# Fitting a minibinder to endoribonuclease YbeY

The binder covered a mixed surface on YbeY, an endoribonuclease from Alphaproteobacteria. A target helix presented Asp66, Leu67, Gln70 and Phe71, neighbouring strands carried Phe83 and Asp97, and a loop offered Ile85, Pro86 and Phe89.

Target: MTQYSSDASNAGRDMPGSHEEAEEVDDPRWCHVSSILHDRFRFFLNHLAAGQQATLHLSNNQLVMDLNSQFRGQQKPTNVLSFPIPAAFPGCEGLGDVILSFDVVAEEAMKQKKSLLDHATHLLLHGLLHLLGYDHESEKDAAIMEQKERDLLCHFSIPDPYVGDGV

Starting 81-residue binder: SNESEVRAADFFAKKMAELIEKSGLPDDPEYKDLYKYLKELLDLVEKYMKAPEDEKEELKKKIDKVREKVKGFDVEKYFKA

Predicted starting complex, target first:
């Protein structure tokens, strides 16, 4: 037995990619897609880092903006925010937390003529890649991250989210 | 609002304090002061949540003071967007 196999009986069996503590900051407006999004988060997590854990918080602008203003010096909303476990903290299990803002995600989906489910699926994957150390600070790093996103989103028949982006 | 700001501070402080604890670093010279303020912040948040309404504004001011000390430890590096 590989302890990190796709069997995954220890990791997220009851609540894949989420936990009871996450519900304190969760927003009920996610209710119709919450189960699917948690399943997809677990799918991506198992493909990218089998045997690791991470938490998805289906939250709102209240939490995200307050974290930004209080701890990041930012005064703007963000669609997704990641809180990775830093390398400086050895011995900690898991990759960290991904937080979605319903308000921003829903508005973007409407403006971009995407379903809430498709757009949120992309953004939780984006956040998970940040937990794994991907970034988009350079053109080369962005291209690598975006290609990873395209490849994995294809599994759920989600169109390339970057089609109109600079091409 | 005060309530949402307190919940965000609680969320962050719980995550960071747990990381420091599980890594065996509460007494480490690099992290001990940050850890102390995170624990103080969590104690104040607990008091805030249990307090009658007329005491919450004073507790919020105390929370804000301790949160500013926590922010002074360059904690923004623990987030990615």
């Amino acid at each position: 037995m590989t302890q990190y196999s796709s069997d995954a009986s220890n990791a997220g069996r009851d609540m894949p990619g989420s936990h009871e503590e996450a519900e304190e900051v969760d927003d009920p407006r996610w209710c119709h897609v919450s189960s699917i999004l948690h399943d997809r988060f677990r799918f991506f997590l198992n493909h990218l880092a089998a045997g690791q854990q991470a938490t998805l918080h289906l939250s709102n602008n209240q939490l995200v903006m307050d974290l930004n203003s209080q701890f990041r010096g930012q005064q703007k909303p963000t669609n997704v925010l990641s809180f990775p476990i830093p390398a400086a903290f050895p011995g900690c299990e898991g990759l960290g937390d991904v937080i979605l803002s319903f308000d921003v995600v829903a508005e973007e989906a409407m403006k971009q003529k995407k379903s809430l489910l498709d757009h949120a699926t992309h953004l939780l994957l984006h956040g998970l890649l940040h937990l794994l150390g991907y970034d988009h600070e350079s053109e080369k790093d962005a291209a690598i991250m975006e290609q990873k996103e395209r490849d994995l989103l294809c599994h759920f028949s989600i169109p390339d989210p970057y089609v109109g982006d600079g091409v | 609002s005060n309530e949402s700001e307190v919940r965000a501070a609680d969320f962050f402080a719980k995550k960071m304090a747990e990381l420091i604890e599980k890594s065996g670093l509460p007494d480490d010279p690099e992290y001990k002061d940050l850890y102390k303020y995170l624990k103080e912040l969590l104690d104040l948040v607990e008091k805030y949540m249990k307090a009658p309404e007329d005491e919450k504004e004073e507790l919020k001011k105390k929370i804000d003071k301790v949160r500013e000390k926590v922010k002074g430890f360059d904690v923004e590096k623990y987030f990615k967007a």

All structures and binding outcomes here were computed, not measured. Each round made substitutions in the incumbent, the best binder so far.

## The target's aromatic patch

Round 1 combined p.Phe12Ile, p.Arg67Ala and p.Glu76Lys. Phe12 had packed against target Phe71 and Phe83, Arg67 against target Gln70 and Phe71, and Glu76 against target Arg72. The variant was expected to bind far less tightly than the incumbent. Ile12 reached target Leu67 but lost Phe83, while Ala67 gave up packing and a hydrogen bond to target Gln70. Either shortened side chain could have been responsible.

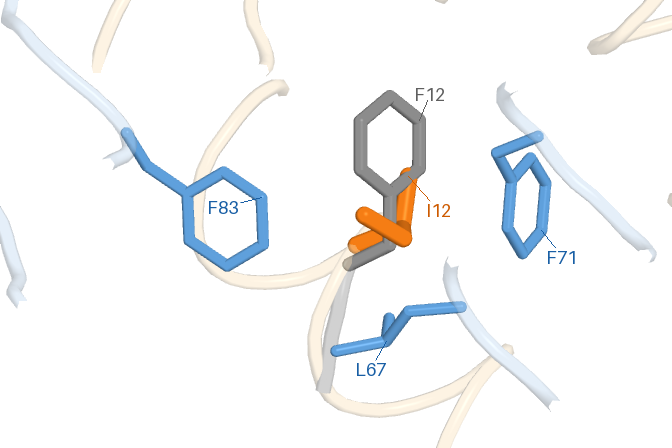
The p.Phe12Ile site with target Leu67, Phe71 and Phe83, showing the old side chain in gray, the new in orange and target residues in blue. Throughout, dashed lines are the polar contacts of just the one model drawn; the discussion ignores those that don't recur across predictions.

Round 2 paired p.Lys22Met with p.Tyr78His. Lys22 had grazed target Gly91 and Cys92; Tyr78 had rested on target Phe83, Pro86 and Phe89. Predicted binding deteriorated sharply. No reliable pose emerged, though the smaller, more polar histidine may have suited that greasy patch poorly.

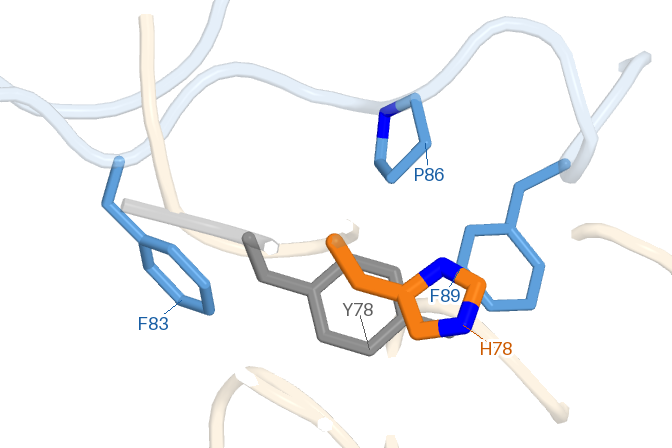
The p.Tyr78His variant laid onto the incumbent's pose, with target Phe83, Pro86 and Phe89.

Round 3 tried p.Ala9Glu, p.Leu19Val and p.Tyr78Met. Ala9 had brushed target Gln70 and Phe71, Leu19 had touched target Ile85, Phe89 and Cys92, and Tyr78 had occupied the aromatic patch. The variant was dropped: predicted to bind worse. The pose shifted, Glu9 hydrogen-bonded to target Gln70, and Val19 kept leucine's partners. Met78 only skimmed the surface, suggesting that the ring's packing was missed.

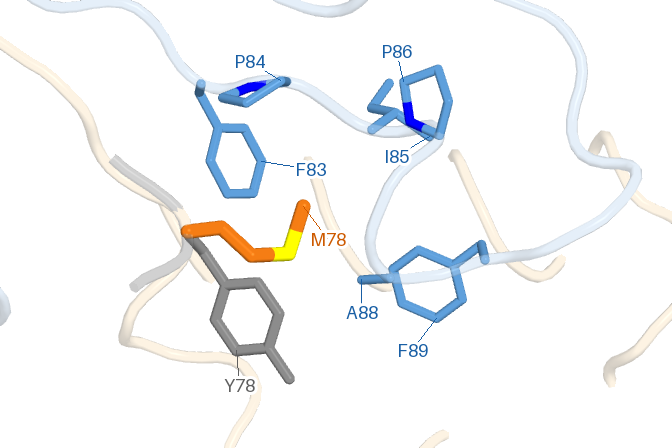
The p.Tyr78Met site with target Phe83, Pro86, Phe89 and their neighbours.

## The target's strands and flanking surfaces

Round 4 introduced p.Lys14Leu and p.Lys15Glu. Lys14 had no steady partner, whereas Lys15 packed on target Phe83 and formed a salt bridge with target Asp97. The variant was expected to bind much more weakly. Leu14 stayed uninvolved, and Glu15 put a negative charge beside the target aspartate, probably turning attraction into repulsion.

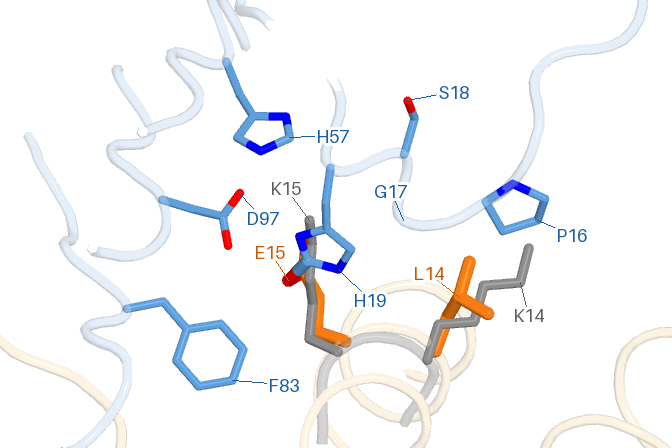
The p.Lys15Glu and p.Lys14Leu sites, with target residues including His57, Phe83 and Asp97.

Round 5 brought p.Phe12Asn, p.Lys71Thr and p.Lys80Met. Phe12 had met target Phe71 and Phe83, and Lys71 had lightly touched the target around Gln70. Lys80 had paired backbones with target Ser82 and packed on Pro84 and His130. Modelled binding fell steeply, and the pose was uncertain. Placing a small polar amide against two target rings was one plausible cause.

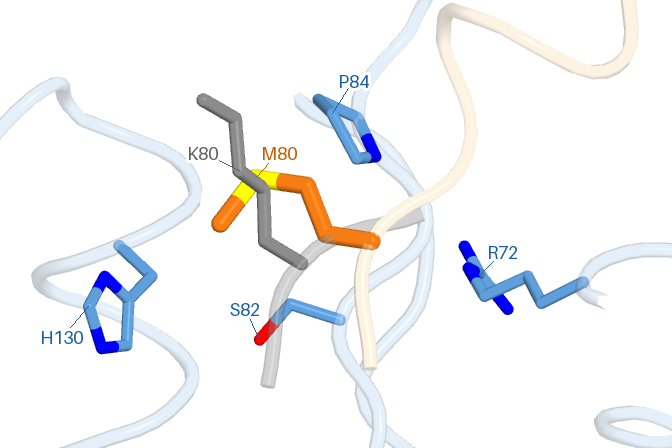
The p.Lys80Met site with target Arg72, Ser82, Pro84 and His130.

Round 6 tested p.Ser4Thr, p.Ser23Pro and p.Val75Leu. Ser4 had hydrogen-bonded to target Gln62 and Asp66, Ser23 had touched target Phe89 and bonded to Pro90's backbone, and Val75 had contacted target Phe71. Another drop: computed binding was far worse. Thr4 and Leu75 preserved their contacts, but Pro23 lost its hold. Proline lacks serine's hydroxyl and may also have distorted the helix end.

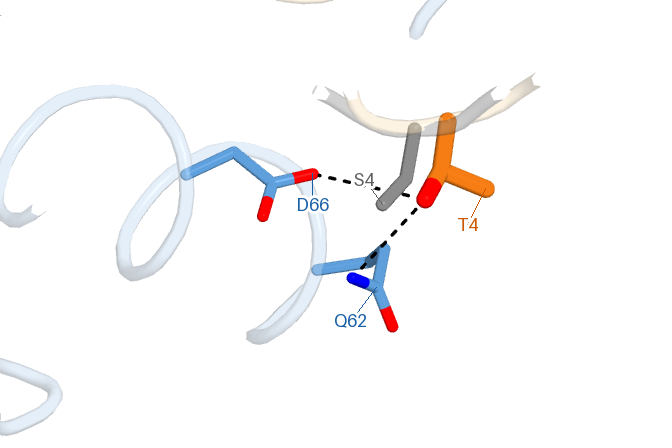
The p.Ser4Thr site with target Gln62 and Asp66.

## The binder's tail

Round 7 combined p.Phe73His and p.Phe79Leu. Phe73 had made no lasting target contact; Phe79 had packed on target Leu67, Phe71, Arg72 and Leu81. The variant was expected to bind more tightly and became the incumbent, carrying both substitutions forward. Leu79 packed on target Arg72, Leu81 and Phe83, and its backbone hydrogen-bonded to Arg72. The smaller hydrophobe perhaps let the tail settle better, although an indirect effect of His73, still without a partner, remained possible.

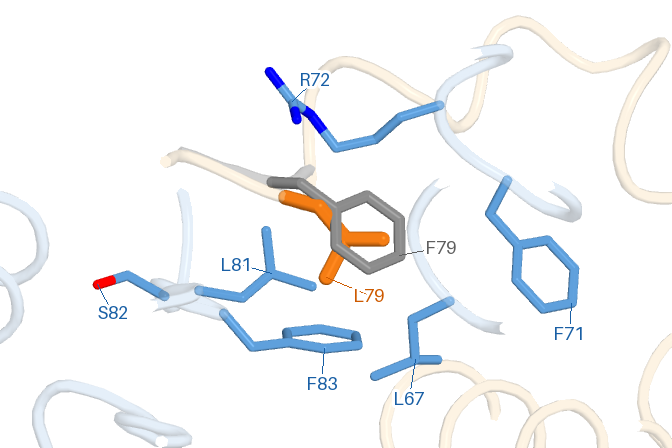
The p.Phe79Leu site with target Leu67, Phe71, Arg72, Leu81, Ser82 and Phe83.

Round 8 joined p.Phe12Ile and p.Glu76Lys with p.Ala81Val. Phe12 had covered target Leu67, Phe71 and Phe83. Glu76 had touched target Arg72 and paired backbones with Phe71, and Ala81's backbone had bonded to target His130. Predicted binding deteriorated greatly, with no dependable pose. Losing the ring at position 12 was again a suspect, as was crowding by valine.

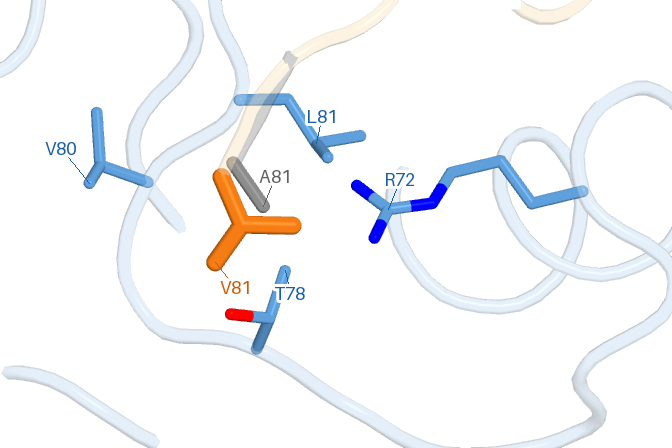
The p.Ala81Val site with target Arg72, Thr78, Val80 and Leu81.

## The target loop around Phe89

Round 9 made p.Lys14His, p.Met16Asn and p.Tyr78Ser. Lys14 had been free of the target, Met16 had touched target Phe83, and Tyr78 had lain on target Pro86 and Phe89. The variant was discarded: predicted to bind far worse. The binder shifted, Asn16 merely grazed target Phe71, and neither His14 nor Ser78 held a contact. Small polar groups probably could not replace the hydrophobic packing.

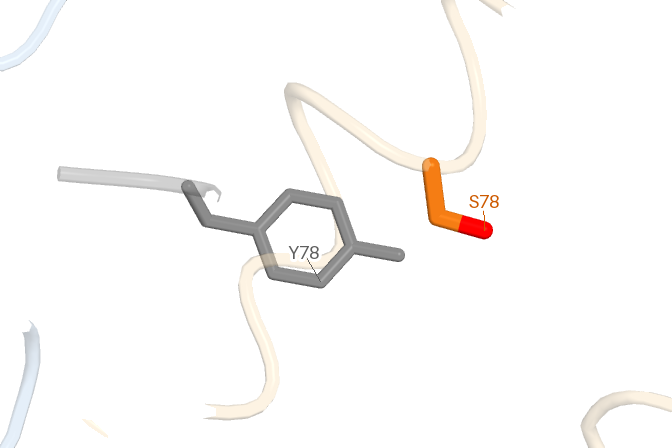
The p.Tyr78Ser site, with the old binder laid onto the new pose and no target residue near enough to draw.

Round 10 tried p.Glu5Leu, p.Leu19Tyr and p.Ser23Gly. Glu5, close to the like charge of target Asp66, had made backbone hydrogen bonds to it and Gln70. Leu19 had touched target Ile85, Phe89 and Cys92, and Ser23 had also met Phe89. The variant was expected to bind far less tightly. Tyr19 added target Phe83 and Pro86, but Leu5 lost the backbone bonds and Gly23 left Phe89. Those losses may have outweighed the broader packing.

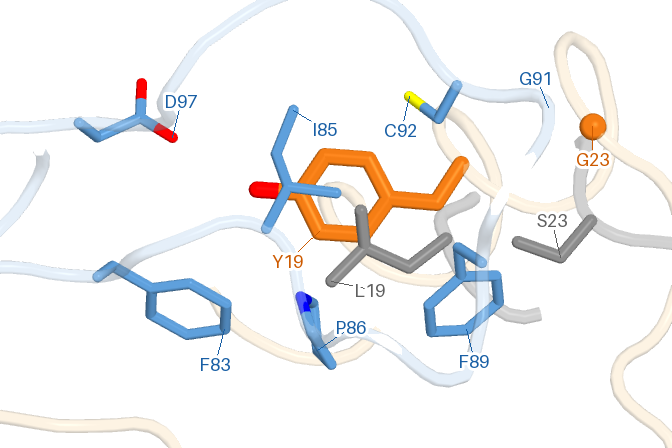
The p.Leu19Tyr and p.Ser23Gly sites, with target residues including Phe83, Ile85, Pro86, Phe89 and Cys92.

## The target's hydrophobic surface around Leu67

Round 11 paired p.Phe11His with p.Tyr78Phe. Phe11 had nestled among target Val25, His57, Leu63, Leu67 and Ile99; Tyr78 had touched target Pro86 and Phe89. Modelled binding declined heavily. Phe78 retained those partners and added target Phe83, while His11 lost all steady contact, making polarity at position 11 the likelier cause.

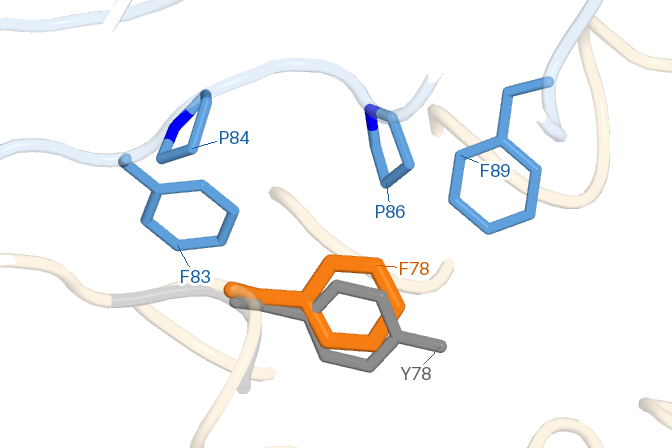
The p.Tyr78Phe site with target Phe83, Pro84, Pro86 and Phe89.

Round 12 combined p.Arg7Thr, p.Phe11Tyr and p.Lys15Glu. Arg7 and Lys15 had formed salt bridges with target Glu24 and Asp97 respectively, and Phe11 had filled its hydrophobic site. A drop: computed binding was far worse. No trustworthy pose remained to inspect, but removing both positive charges and adding a hydroxyl in greasy surroundings could each have hurt.

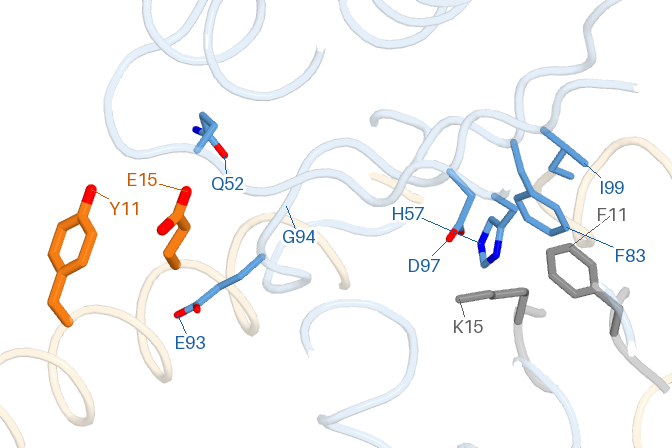
The p.Phe11Tyr and p.Lys15Glu variant laid onto the incumbent's pose, with target residues including His57, Phe83, Asp97 and Ile99.

Round 13 introduced p.Asp10Glu, p.Phe12Tyr and p.Ala81Phe. Asp10 had lacked a steady partner, Phe12 had touched target Leu67, Phe71 and Phe83, and Ala81 had bonded to target His130. The variant was expected to bind much less tightly. Glu10 stayed free and Phe81 kept the backbone bond. Tyr12 lost target Leu67, and elsewhere binder Arg7 lost its salt bridge and Tyr78 left target Phe89. These changes did not clearly explain so large a decline.

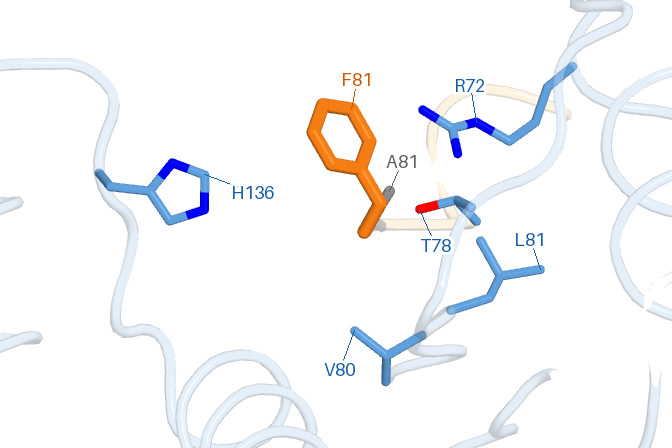
The p.Ala81Phe site with target Arg72, Thr78, Val80, Leu81 and His136.

## Polar contacts around target Gln70

Round 14 tested p.Lys14Gly, p.Lys71Asn and p.Glu76Lys. Lys14 had no stable contact, Lys71 had brushed the target around Gln70, and Glu76 had engaged target Phe71 and Arg72. Predicted binding improved, and all three entered the incumbent. Asn71 hydrogen-bonded to the backbone of target Gln70, a plausible benefit of its short amide. Gly14 touched nothing, and Lys76 kept only target Arg72. Having also appeared in two weaker variants, Lys76 could not be credited alone.

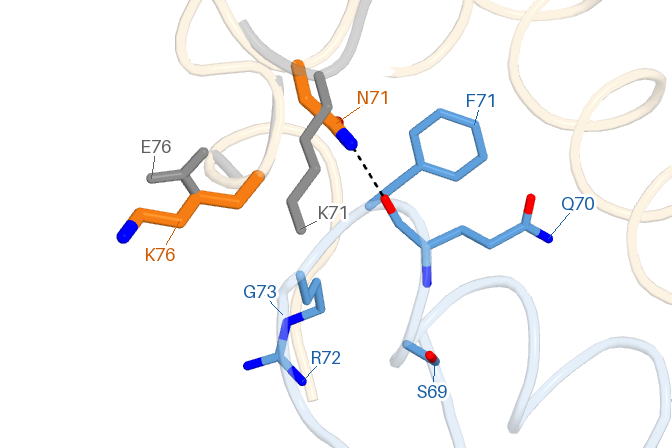
The p.Glu76Lys and p.Lys71Asn sites with target Ser69, Gln70, Phe71, Arg72 and Gly73.

Round 15 made p.Glu5Gln, p.Leu19Met and p.Lys39Met. Glu5 had bonded through its backbone to target Asp66 and Gln70, Leu19 had packed on target Ile85, Phe89 and Cys92, and Lys39 had no steady partner. A keeper: predicted to bind better, with all three retained. Gln5 preserved the backbone bonds without the charge repulsion, flexible Met19 additionally reached target Phe83, and Met39 stayed off the interface. Either of the first two could have helped.

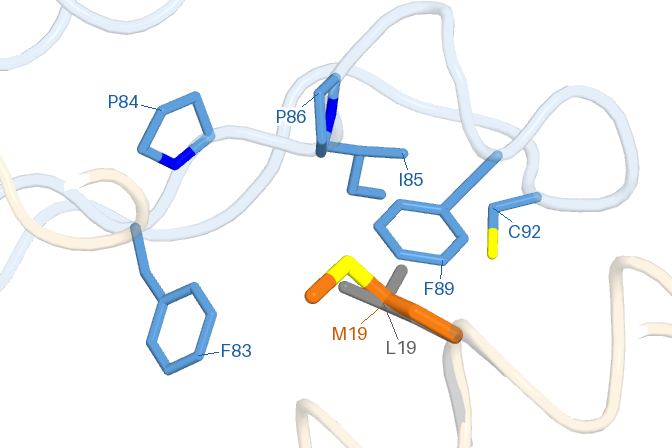
The p.Leu19Met site with target Phe83, Pro84, Ile85, Pro86, Phe89 and Cys92.

## The whole interface

The round 15 variant was the best overall, with a confidently modelled interface and predicted binding far better than the start. It carried the substitutions from rounds 7, 14 and 15.

Final binder: SNESQVRAADFFAGKMAEMIEKSGLPDDPEYKDLYKYLMELLDLVEKYMKAPEDEKEELKKKIDKVREKVNGHDVKKYLKA

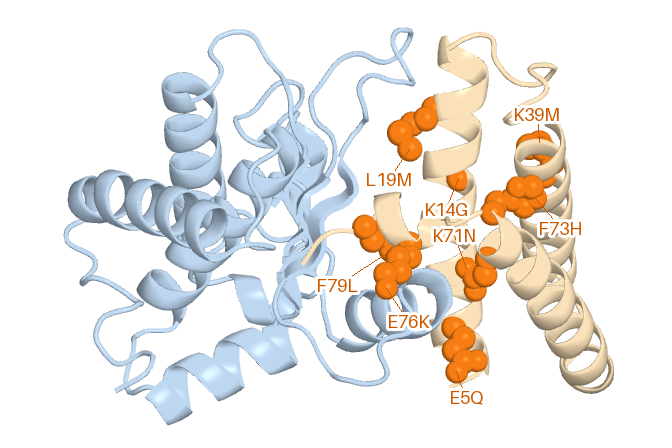
The final complex, with the target pale blue, the binder pale orange and side chains differing from the start as orange spheres.

The predictions favored a hydrophobic centre: binder Phe11 against target Leu63, Leu67 and Ile99, and binder Phe12 against target Leu67, Phe71 and Phe83. Binder Met16, Met19 and an aromatic ring at 78 covered the target from Phe83 to Phe89, while leucine at 79 suited the surface by target Arg72.

Around that centre, they favored a positive binder Lys15 opposite target Asp97, a neutral Gln5 near target Asp66, and Arg67 and Asn71 bonding to target Gln70. Binder Ser23 met the target loop, and the tail's backbone bonded to target Ser82 and His130.

Because substitutions always came in groups, the cautions were inferences. The predictions argued against replacing either central phenylalanine, even with tyrosine, and against an acid at binder position 15, small polar residues at 16 or 78, proline or glycine at 23, and extra bulk at 81.